# Design review: a minibinder for a Nocardia transposase

The target is a transposase from Nocardia, possibly a single domain of it.

Target sequence: MMPHRSYRKVSPEVRKAAVEQVVALTGTLRSETEACKVVAEQIGVHANSVRNWVRAAEGPSLERMDVIALRRKVALLQQQLAAAAEMNRTLADTLNEARRRT

Starting binder sequence: MDEAERVLLKGANFLKSFKESGNGSDKATQKAAIENNKLQIKILEELIEASPKDSKLYKDNKRKLKKAKKTLKKVKAL

Computed backbone of the complex, before any changes:
């Protein structure tokens, strides 16, 4: 339906954001290929364009590879935090139930 | 990634088994809550260390850390 996508009009800021989003999605156990597809559909470009931006960010700069790794770490930590917070609510409910029985 | 998920899953399975056993021990439940709150604090400290100073992410995590420490205090007092 949308064959007229043009990745050449994508600003460097949008490219950077797209790469960061791919890294975050990959950190949730999605494959890089699937992450590229999701991001590409969100911004209206072909998945290969997003994949090329990701590879360019990985290949040419050690600083950029460090940023990608750090964002993956942050995404993982945020996921773990959400799981721990949910578990804490369950523990609090369990404790309140136990105390009401006495 | 897999290891972190295993740890959280083991915690969830422990809570489910503990609750289903009919064990109403306040001490055992309180201990589990303390350990879970300590886990949250550890995760938040790592997030803050990974956050650019004075960024929105840094400030949000500092606020969450303060809340988590307050919750730990409350759970210990139960």
């Amino acid at each position: 339906m949308m064959p007229h996508r043009s990745y050449r009009k994508v600003s460097p800021e949008v490219r950077k954001a797209a790469v960061e989003q791919v890294v975050a999605l990959t950190g949730t156990l999605r494959s890089e290929t699937e992450a590229c597809k999701v991001v590409a559909e969100q911004i209206g470009v072909h998945a290969n364009s997003v994949r090329n931006w990701v590879r360019a960010a990985e290949g040419p700069s050690l600083e950029r590879m460090d940023v990608i790794a750090l964002r993956r770490k942050v995404a993982l930590l945020q996921q773990q935090l959400a799981a721990a917070a949910e578990m804490n609510r369950t523990l609090a409910d369990t404790l309140n139930e136990a105390r009401r029985r006495t | 990634m897999d290891e972190a998920e295993r740890v959280l899953l083991k915690g969830a399975n422990f809570l489910k088994s503990f609750k289903e056993s009919g064990n109403g021990s306040d001490k055992a439940t309180q201990k589990a809550a303390i350990e879970n709150n300590k886990l949250q604090i550890k995760i938040l400290e790592e997030l803050i260390e990974a956050s650019p100073k004075d960024s929105k992410l840094y400030k949000d995590n500092k606020r969450k850390l303060k809340k988590a420490k307050k919750t730990l205090k409350k759970v210990k007092a139960l």

All structures and outcomes here are computed predictions, and no binding has been measured.

## M1Q and I43W

The first candidate carries M1Q at the binder's N-terminus and I43W in helix 2, and the pair is predicted to be deleterious. Neither the starting design nor the candidate can be placed reliably on the target, so there are no contacts to explain the difference. The starting design is kept.

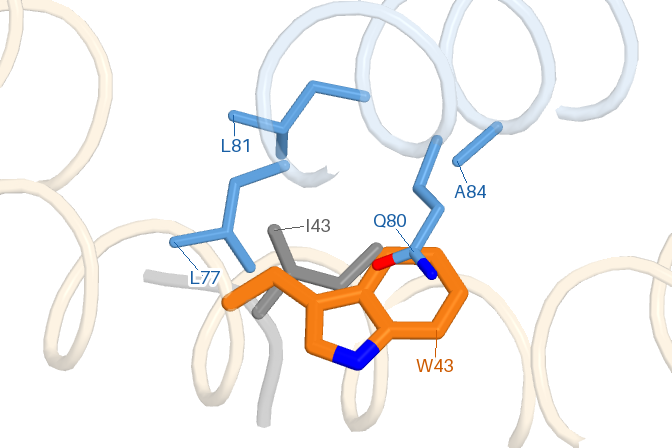
I43W with target L77, Q80, L81 and A84, showing the old side chain in gray, the new one in orange and the target's residues in blue. Here and below, any dashes link polar atoms that lie close in one sampled model; the description keeps to bonds found in a majority of the models.

## G24I

G24I, in the loop before helix 2, is predicted to be beneficial. The binder now takes up a defined position on the target, yet I24 makes no consistent contact of its own, so the cause is unclear. One possibility is that exchanging flexible glycine for a branched residue restricts the loop in a useful way. This candidate becomes the best design so far.

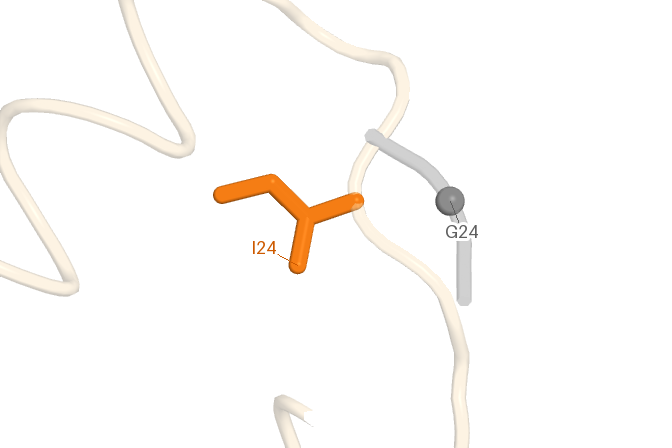
G24I, with the old binder overlaid on the new pose and no target residue near enough to draw.

## Q30W and I43Y

Together, the helix 2 replacements Q30W and I43Y are predicted to be strongly deleterious. In the best design so far, binder Q30 only grazes target L95, while I43 nestles against target L77, Q80 and L81. With both aromatics present, the binder has no reliable placement. Crowding at the more engaged position 43 is plausible, but the two effects cannot be separated, and neither replacement is kept.

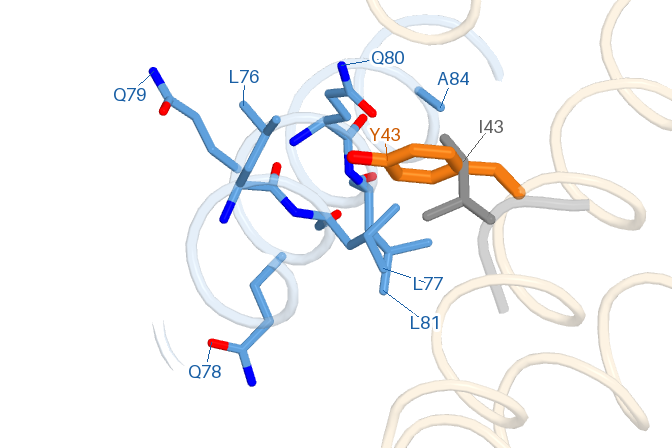
I43Y overlaid on the earlier design's pose, with target residues including L77, Q80 and L81.

## A50G

The prediction for A50G, late in helix 2, is deleterious. The alanine makes only light contact with target L70 and V74, yet with glycine the whole complex becomes uncertain. Glycine favors helices much less than alanine does, so the cost may lie in the binder's own fold. A50 stays.

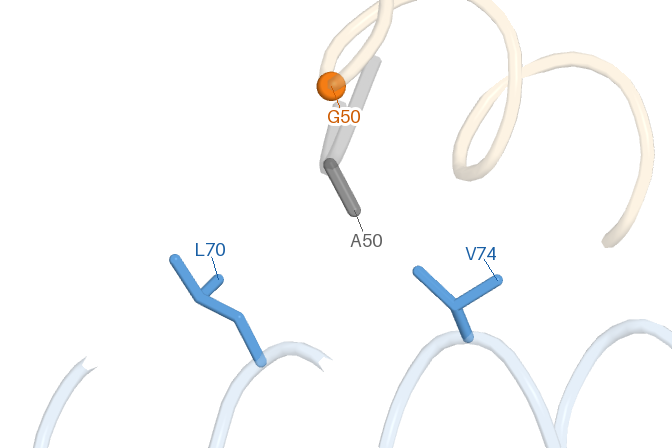
A50G beside target L70 and V74.

## A12I

In helix 1, A12I is predicted to be deleterious. Binder A12 just reaches target M87, and the isoleucine candidate has no well-defined binding mode. A light contact need not mean there is room to fill: a larger, β-branched side chain may crowd its neighbors. The alanine is retained.

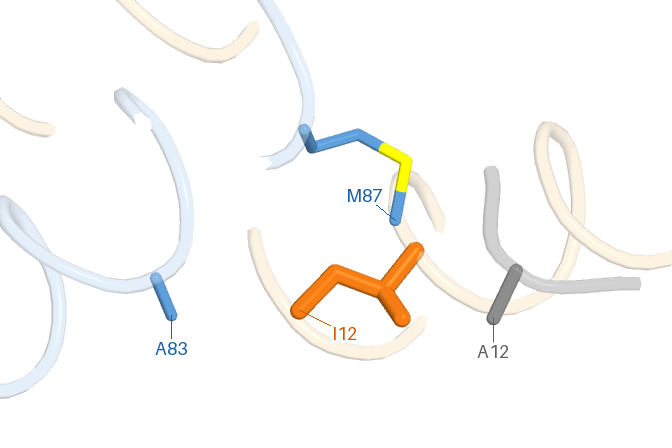
A12I overlaid on the earlier design's pose, with target A83 and M87.

## E46V

The helix 2 replacement E46V is predicted to be deleterious. Binder E46 rests against target L77, presumably through the nonpolar stem of its side chain, whereas the valine candidate cannot be placed with confidence. Although valine is more hydrophobic, it is shorter and less suited to a helix, either of which could matter. It is not carried forward.

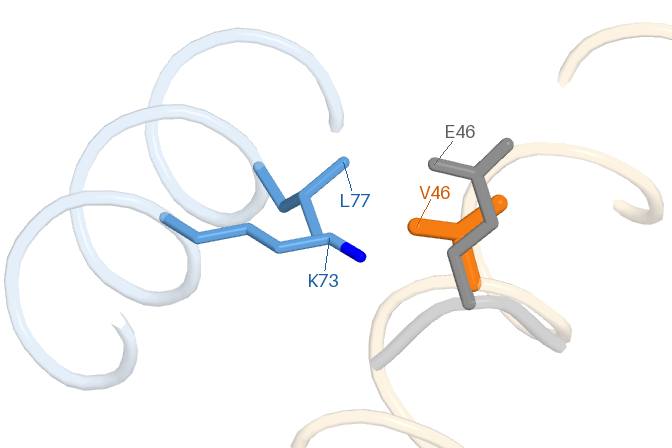
E46V overlaid on the earlier design's pose, with target K73 and L77.

## Q40T

Q40T, in the middle of helix 2, comes out neutral in the prediction. Binder Q40 lies against target L81 and A85 and hydrogen-bonds to N88, while the shorter threonine only skims L81 and A84. Binder L47 also loses contact with target L81, and binder N37 trades a backbone hydrogen bond to target N88 for a side-chain one. That new bond may offset some of the losses. The best design so far keeps Q40.

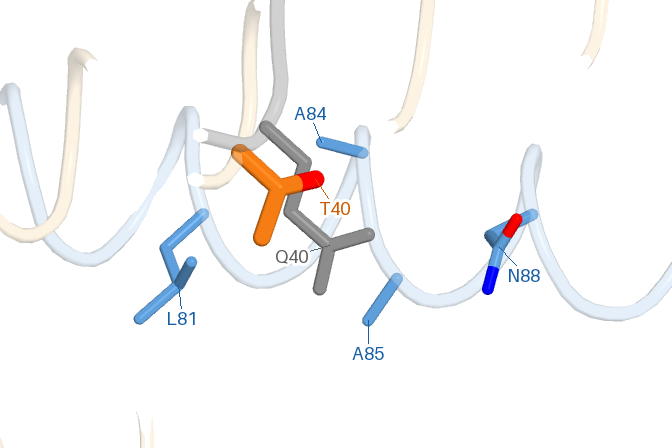
Q40T among target L81, A84, A85 and N88.

## N36T and L47Y

A candidate combining N36T and L47Y, both in helix 2, is predicted to be strongly deleterious. Binder N36 hydrogen-bonds to target N88 and the backbone of A84 while sitting against M87 and L91. Binder L47 fits against target V74, L77, Q78 and L81. No dependable complex remains after the change. Threonine may be too short for those bonds, or tyrosine too large for the leucine's place, and both are dropped.

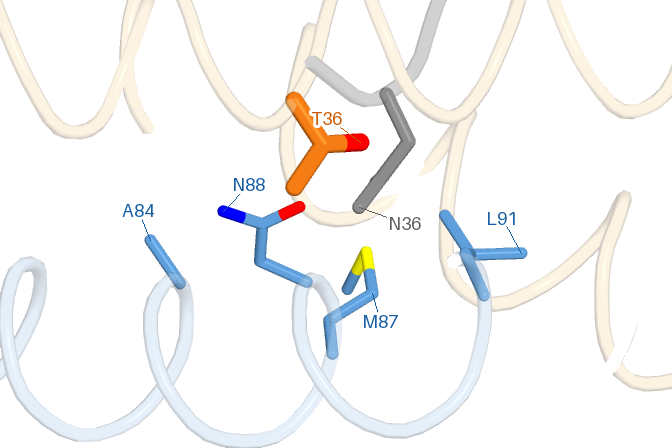
N36T with target A84, M87, N88 and L91.

## N36L and I43V

Pairing N36L with I43V in helix 2 is predicted to be deleterious, and the binder's position becomes uncertain. Leucine is close to asparagine in size, but its side chain cannot hydrogen-bond to target A84 or N88. Valine has less reach than isoleucine toward target L77, Q80 and L81. Either loss could account for the result, and the pair is set aside.

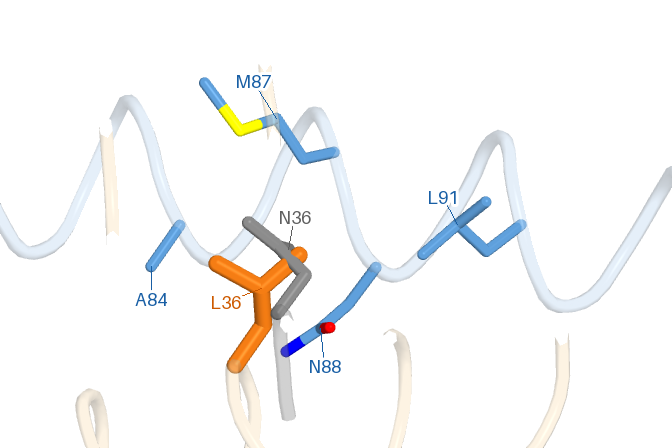
N36L with target A84, M87, N88 and L91.

## E46K

Reversing a helix 2 charge with E46K is predicted to be neutral. Lysine leans on target L77 as glutamate does, although binder N36 loses its packing against target N88. Read alongside E46V, this suggests that position 46 needs a long, helix-compatible side chain more than a particular charge. E46 remains in the best design so far.

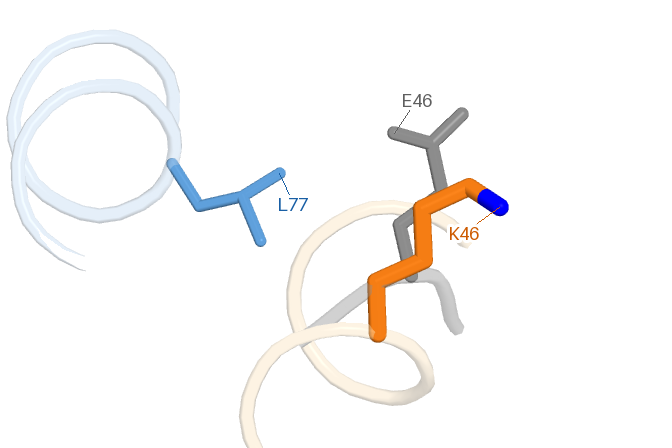
E46K next to target L77.

## D26F

At the start of helix 2, D26F is predicted to be strongly beneficial. Aspartate makes marginal contact with target L95 and A98, whereas phenylalanine settles against L95, A98 and R99. An aromatic ring probably suits this patch of leucine, alanine and arginine stem better than a short carboxylate that is costly to bury.

Nearby, binder I24 gains contact with target E97 and R101. Farther away, binder N37 gains a hydrogen bond to target N88, and binder M1 leaves target L76. The candidate, carrying G24I and D26F, becomes the best design so far.

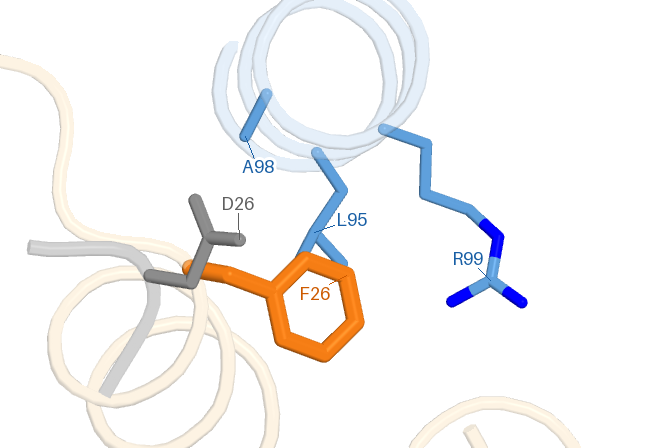
D26F with target L95, A98 and R99.

## F14K and L57A

F14K in helix 1 and L57A in helix 3 have a strongly deleterious predicted effect when combined. Binder F14 covers target L91, and binder L57 lightly brushes target Q78. Without them, no convincing complex forms. Lysine brings a charge to a hydrophobic contact, and alanine may weaken the binder's internal packing, but their shares are unknown. Both original residues stay.

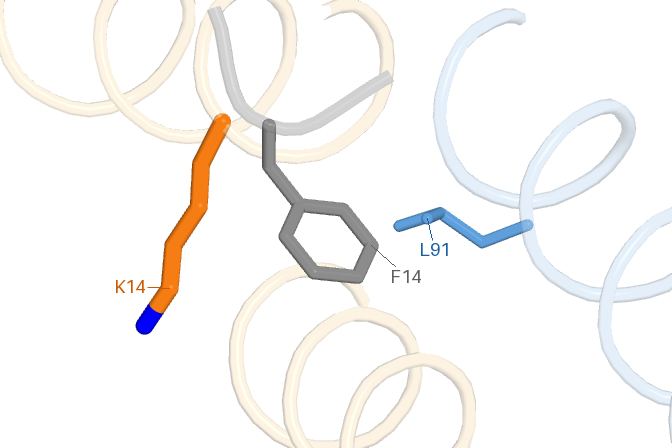
F14K overlaid on the earlier design's pose, with target L91.

## N37S

Shortening a helix 2 side chain with N37S is predicted to be deleterious. Both asparagine and serine hydrogen-bond to target N88, so the contacts do not explain the result. The longer amide may offer better geometry, and N37 is kept.

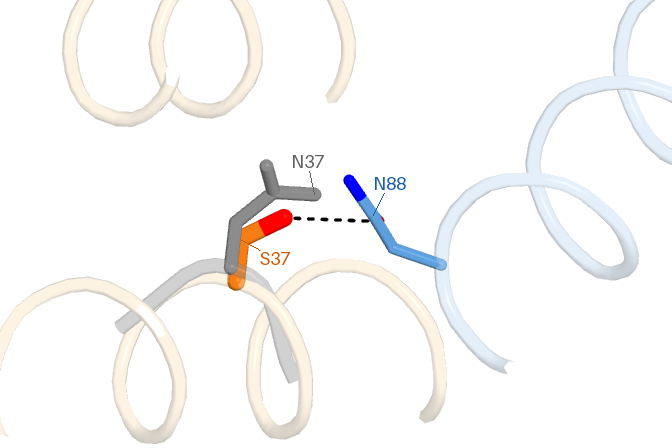
N37S beside target N88.

## I24E

The loop replacement I24E is predicted to be strongly deleterious. In the best design so far, I24 lies across target E97, A98 and R101, while glutamate finds no lasting contact. Binder A4 also loses target Q80, and binder L78 meets target R99, which suggests a wider shift. Despite its charged residues, this patch appears to favor a nonpolar partner, and target E97 may repel the glutamate. The isoleucine stays.

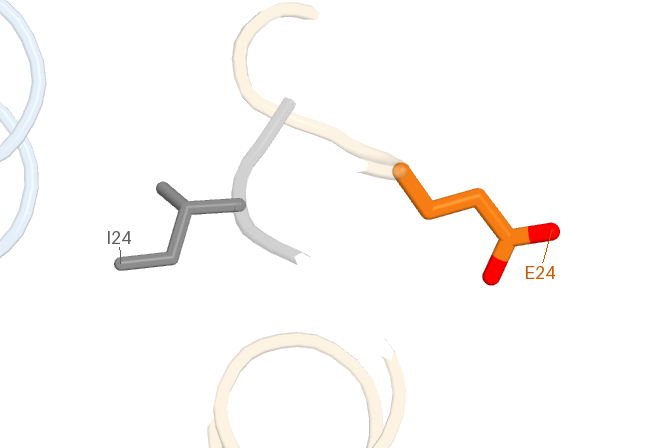
I24E, with the old binder overlaid on the new pose and no target residue near enough to draw.

## I43M

On its own, I43M in helix 2 is predicted to be strongly deleterious. The isoleucine's fit against target L77, Q80 and L81 gives way to an uncertain complex. Methionine is also hydrophobic, so shape and rigidity probably matter here. That reading agrees with the tryptophan, tyrosine and valine candidates, although each of those carries a second replacement. I43 is retained.

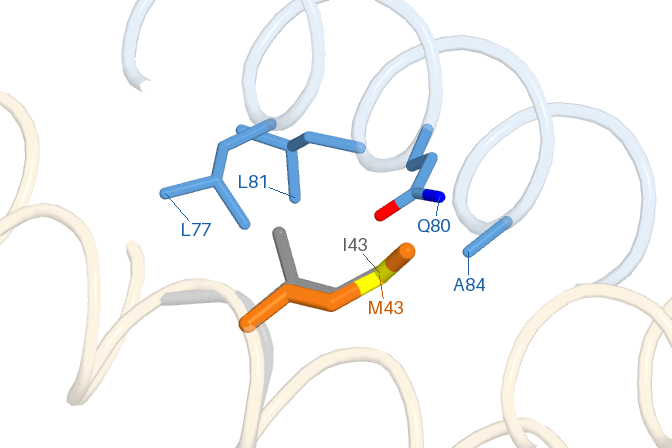
I43M overlaid on the earlier design's pose, with target L77, Q80, L81 and A84.

## N37M

For N37M in helix 2, the predicted effect is strongly deleterious. Methionine still touches target N88 but makes no hydrogen bond to it, and binder I24 comes away from target E97, A98 and R101. Serine keeps the bond and costs less, which suggests that a polar partner for N88 matters, with asparagine the best fit of those tried. N37 is again kept.

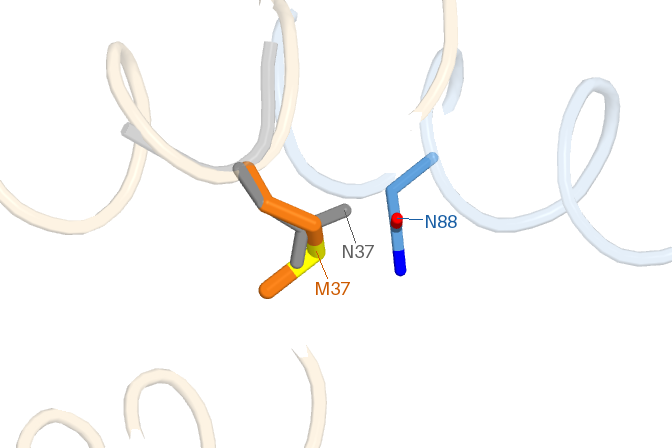
N37M beside target N88.

## Q40Y and L78A

Q40Y in helix 2, together with L78A at the binder's C-terminus, is predicted to be beneficial. Position 40 gives up its hydrogen bond to target N88, and the tyrosine spreads over target L81, A84 and A85. Binder L78 rests on target L95, whereas A78 only grazes L95 and R99. Binder N36 loses its packing against target N88 but keeps the hydrogen bond.

The target's small alanines plausibly leave room for a broad ring, though no candidate isolates either replacement. Both are carried into the best design so far.

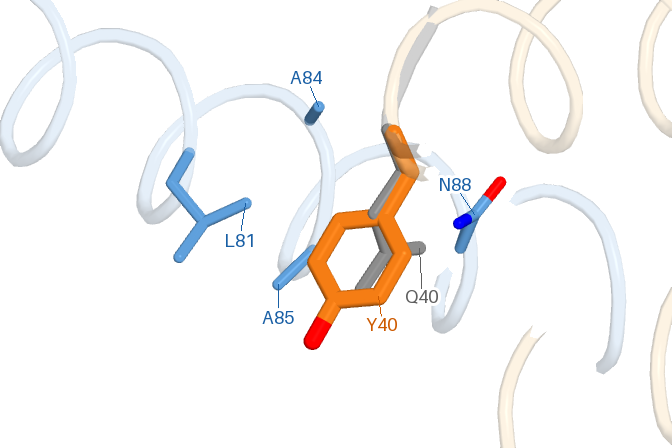
Q40Y among target L81, A84, A85 and N88.

## N36W

N36W, in helix 2, is predicted to be strongly deleterious. The asparagine links the backbone of target A84 with N88 through hydrogen bonds while tucked against M87 and L91. With tryptophan, the binder has no trustworthy placement. The bulky indole probably cannot fit or reproduce those bonds, and the paired threonine and leucine candidates are also consistent with a need for a compact amide. N36 stays.

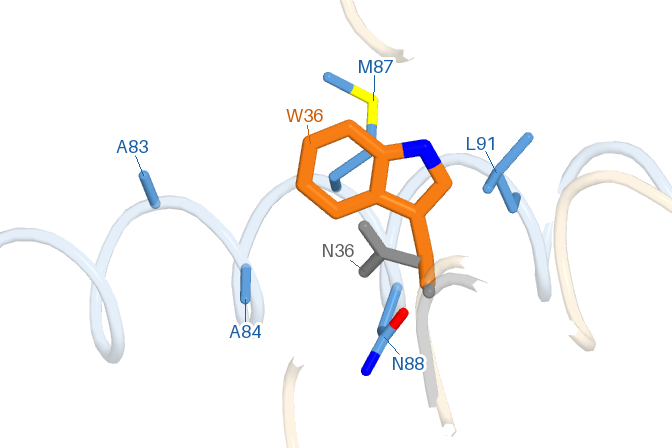
N36W with target A83, A84, M87, N88 and L91.

## The resulting design

The best design overall carries G24I, D26F, Q40Y and L78A, a combination predicted to be strongly beneficial relative to the start, and its interface is modelled with confidence.

Final binder sequence: MDEAERVLLKGANFLKSFKESGNISFKATQKAAIENNKLYIKILEELIEASPKDSKLYKDNKRKLKKAKKTLKKVKAA

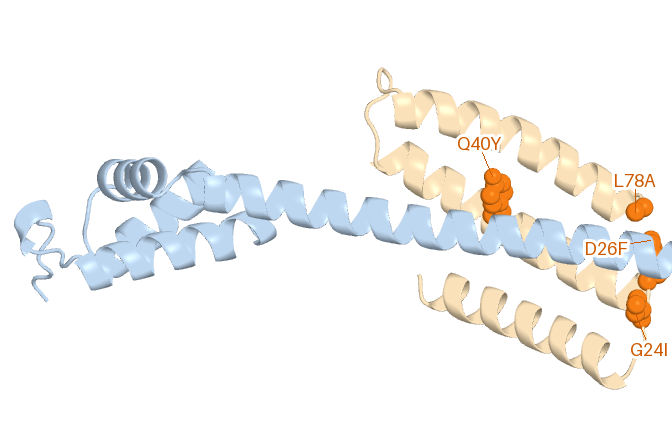
The whole final complex, with the target in pale blue, the binder in pale orange and the side chains that differ from the start as orange spheres.

## What this target wants from a binder

The predictions favor a long, mostly hydrophobic face laid along the target's helical surface, with a polar center at target N88. Binder helix 2 carries much of it. Asparagine is preferred at binder positions 36 and 37, where both hydrogen-bond to N88. To one side, binder I43, L44 and L47 cover the target from V74 to L81, with isoleucine specifically favored at 43. Position 46 accepts a long side chain of either charge, and tyrosine appears to suit position 40, although it is tested only with L78A.

Toward the target's C-terminus, the predictions favor an aromatic at binder position 26 for target L95, A98 and R99, and a branched hydrophobic residue at 24 for target E97, A98 and R101. Helix 1 adds a nonpolar flank, with binder L8 against target A83 and A84, and binder F14, L15 and F18 around target L91 and T94.

The predictions argue against acidic residues at binder positions 24 and 26, against replacing the central asparagines or I43, and against isoleucine at 12, valine at 46 or glycine at 50. Lysine at 14 and tyrosine at 47 are also suspect, though each appears only in a paired candidate. Added hydrophobic bulk seems to help where the target leaves room for it, and to hurt where the fit is already close.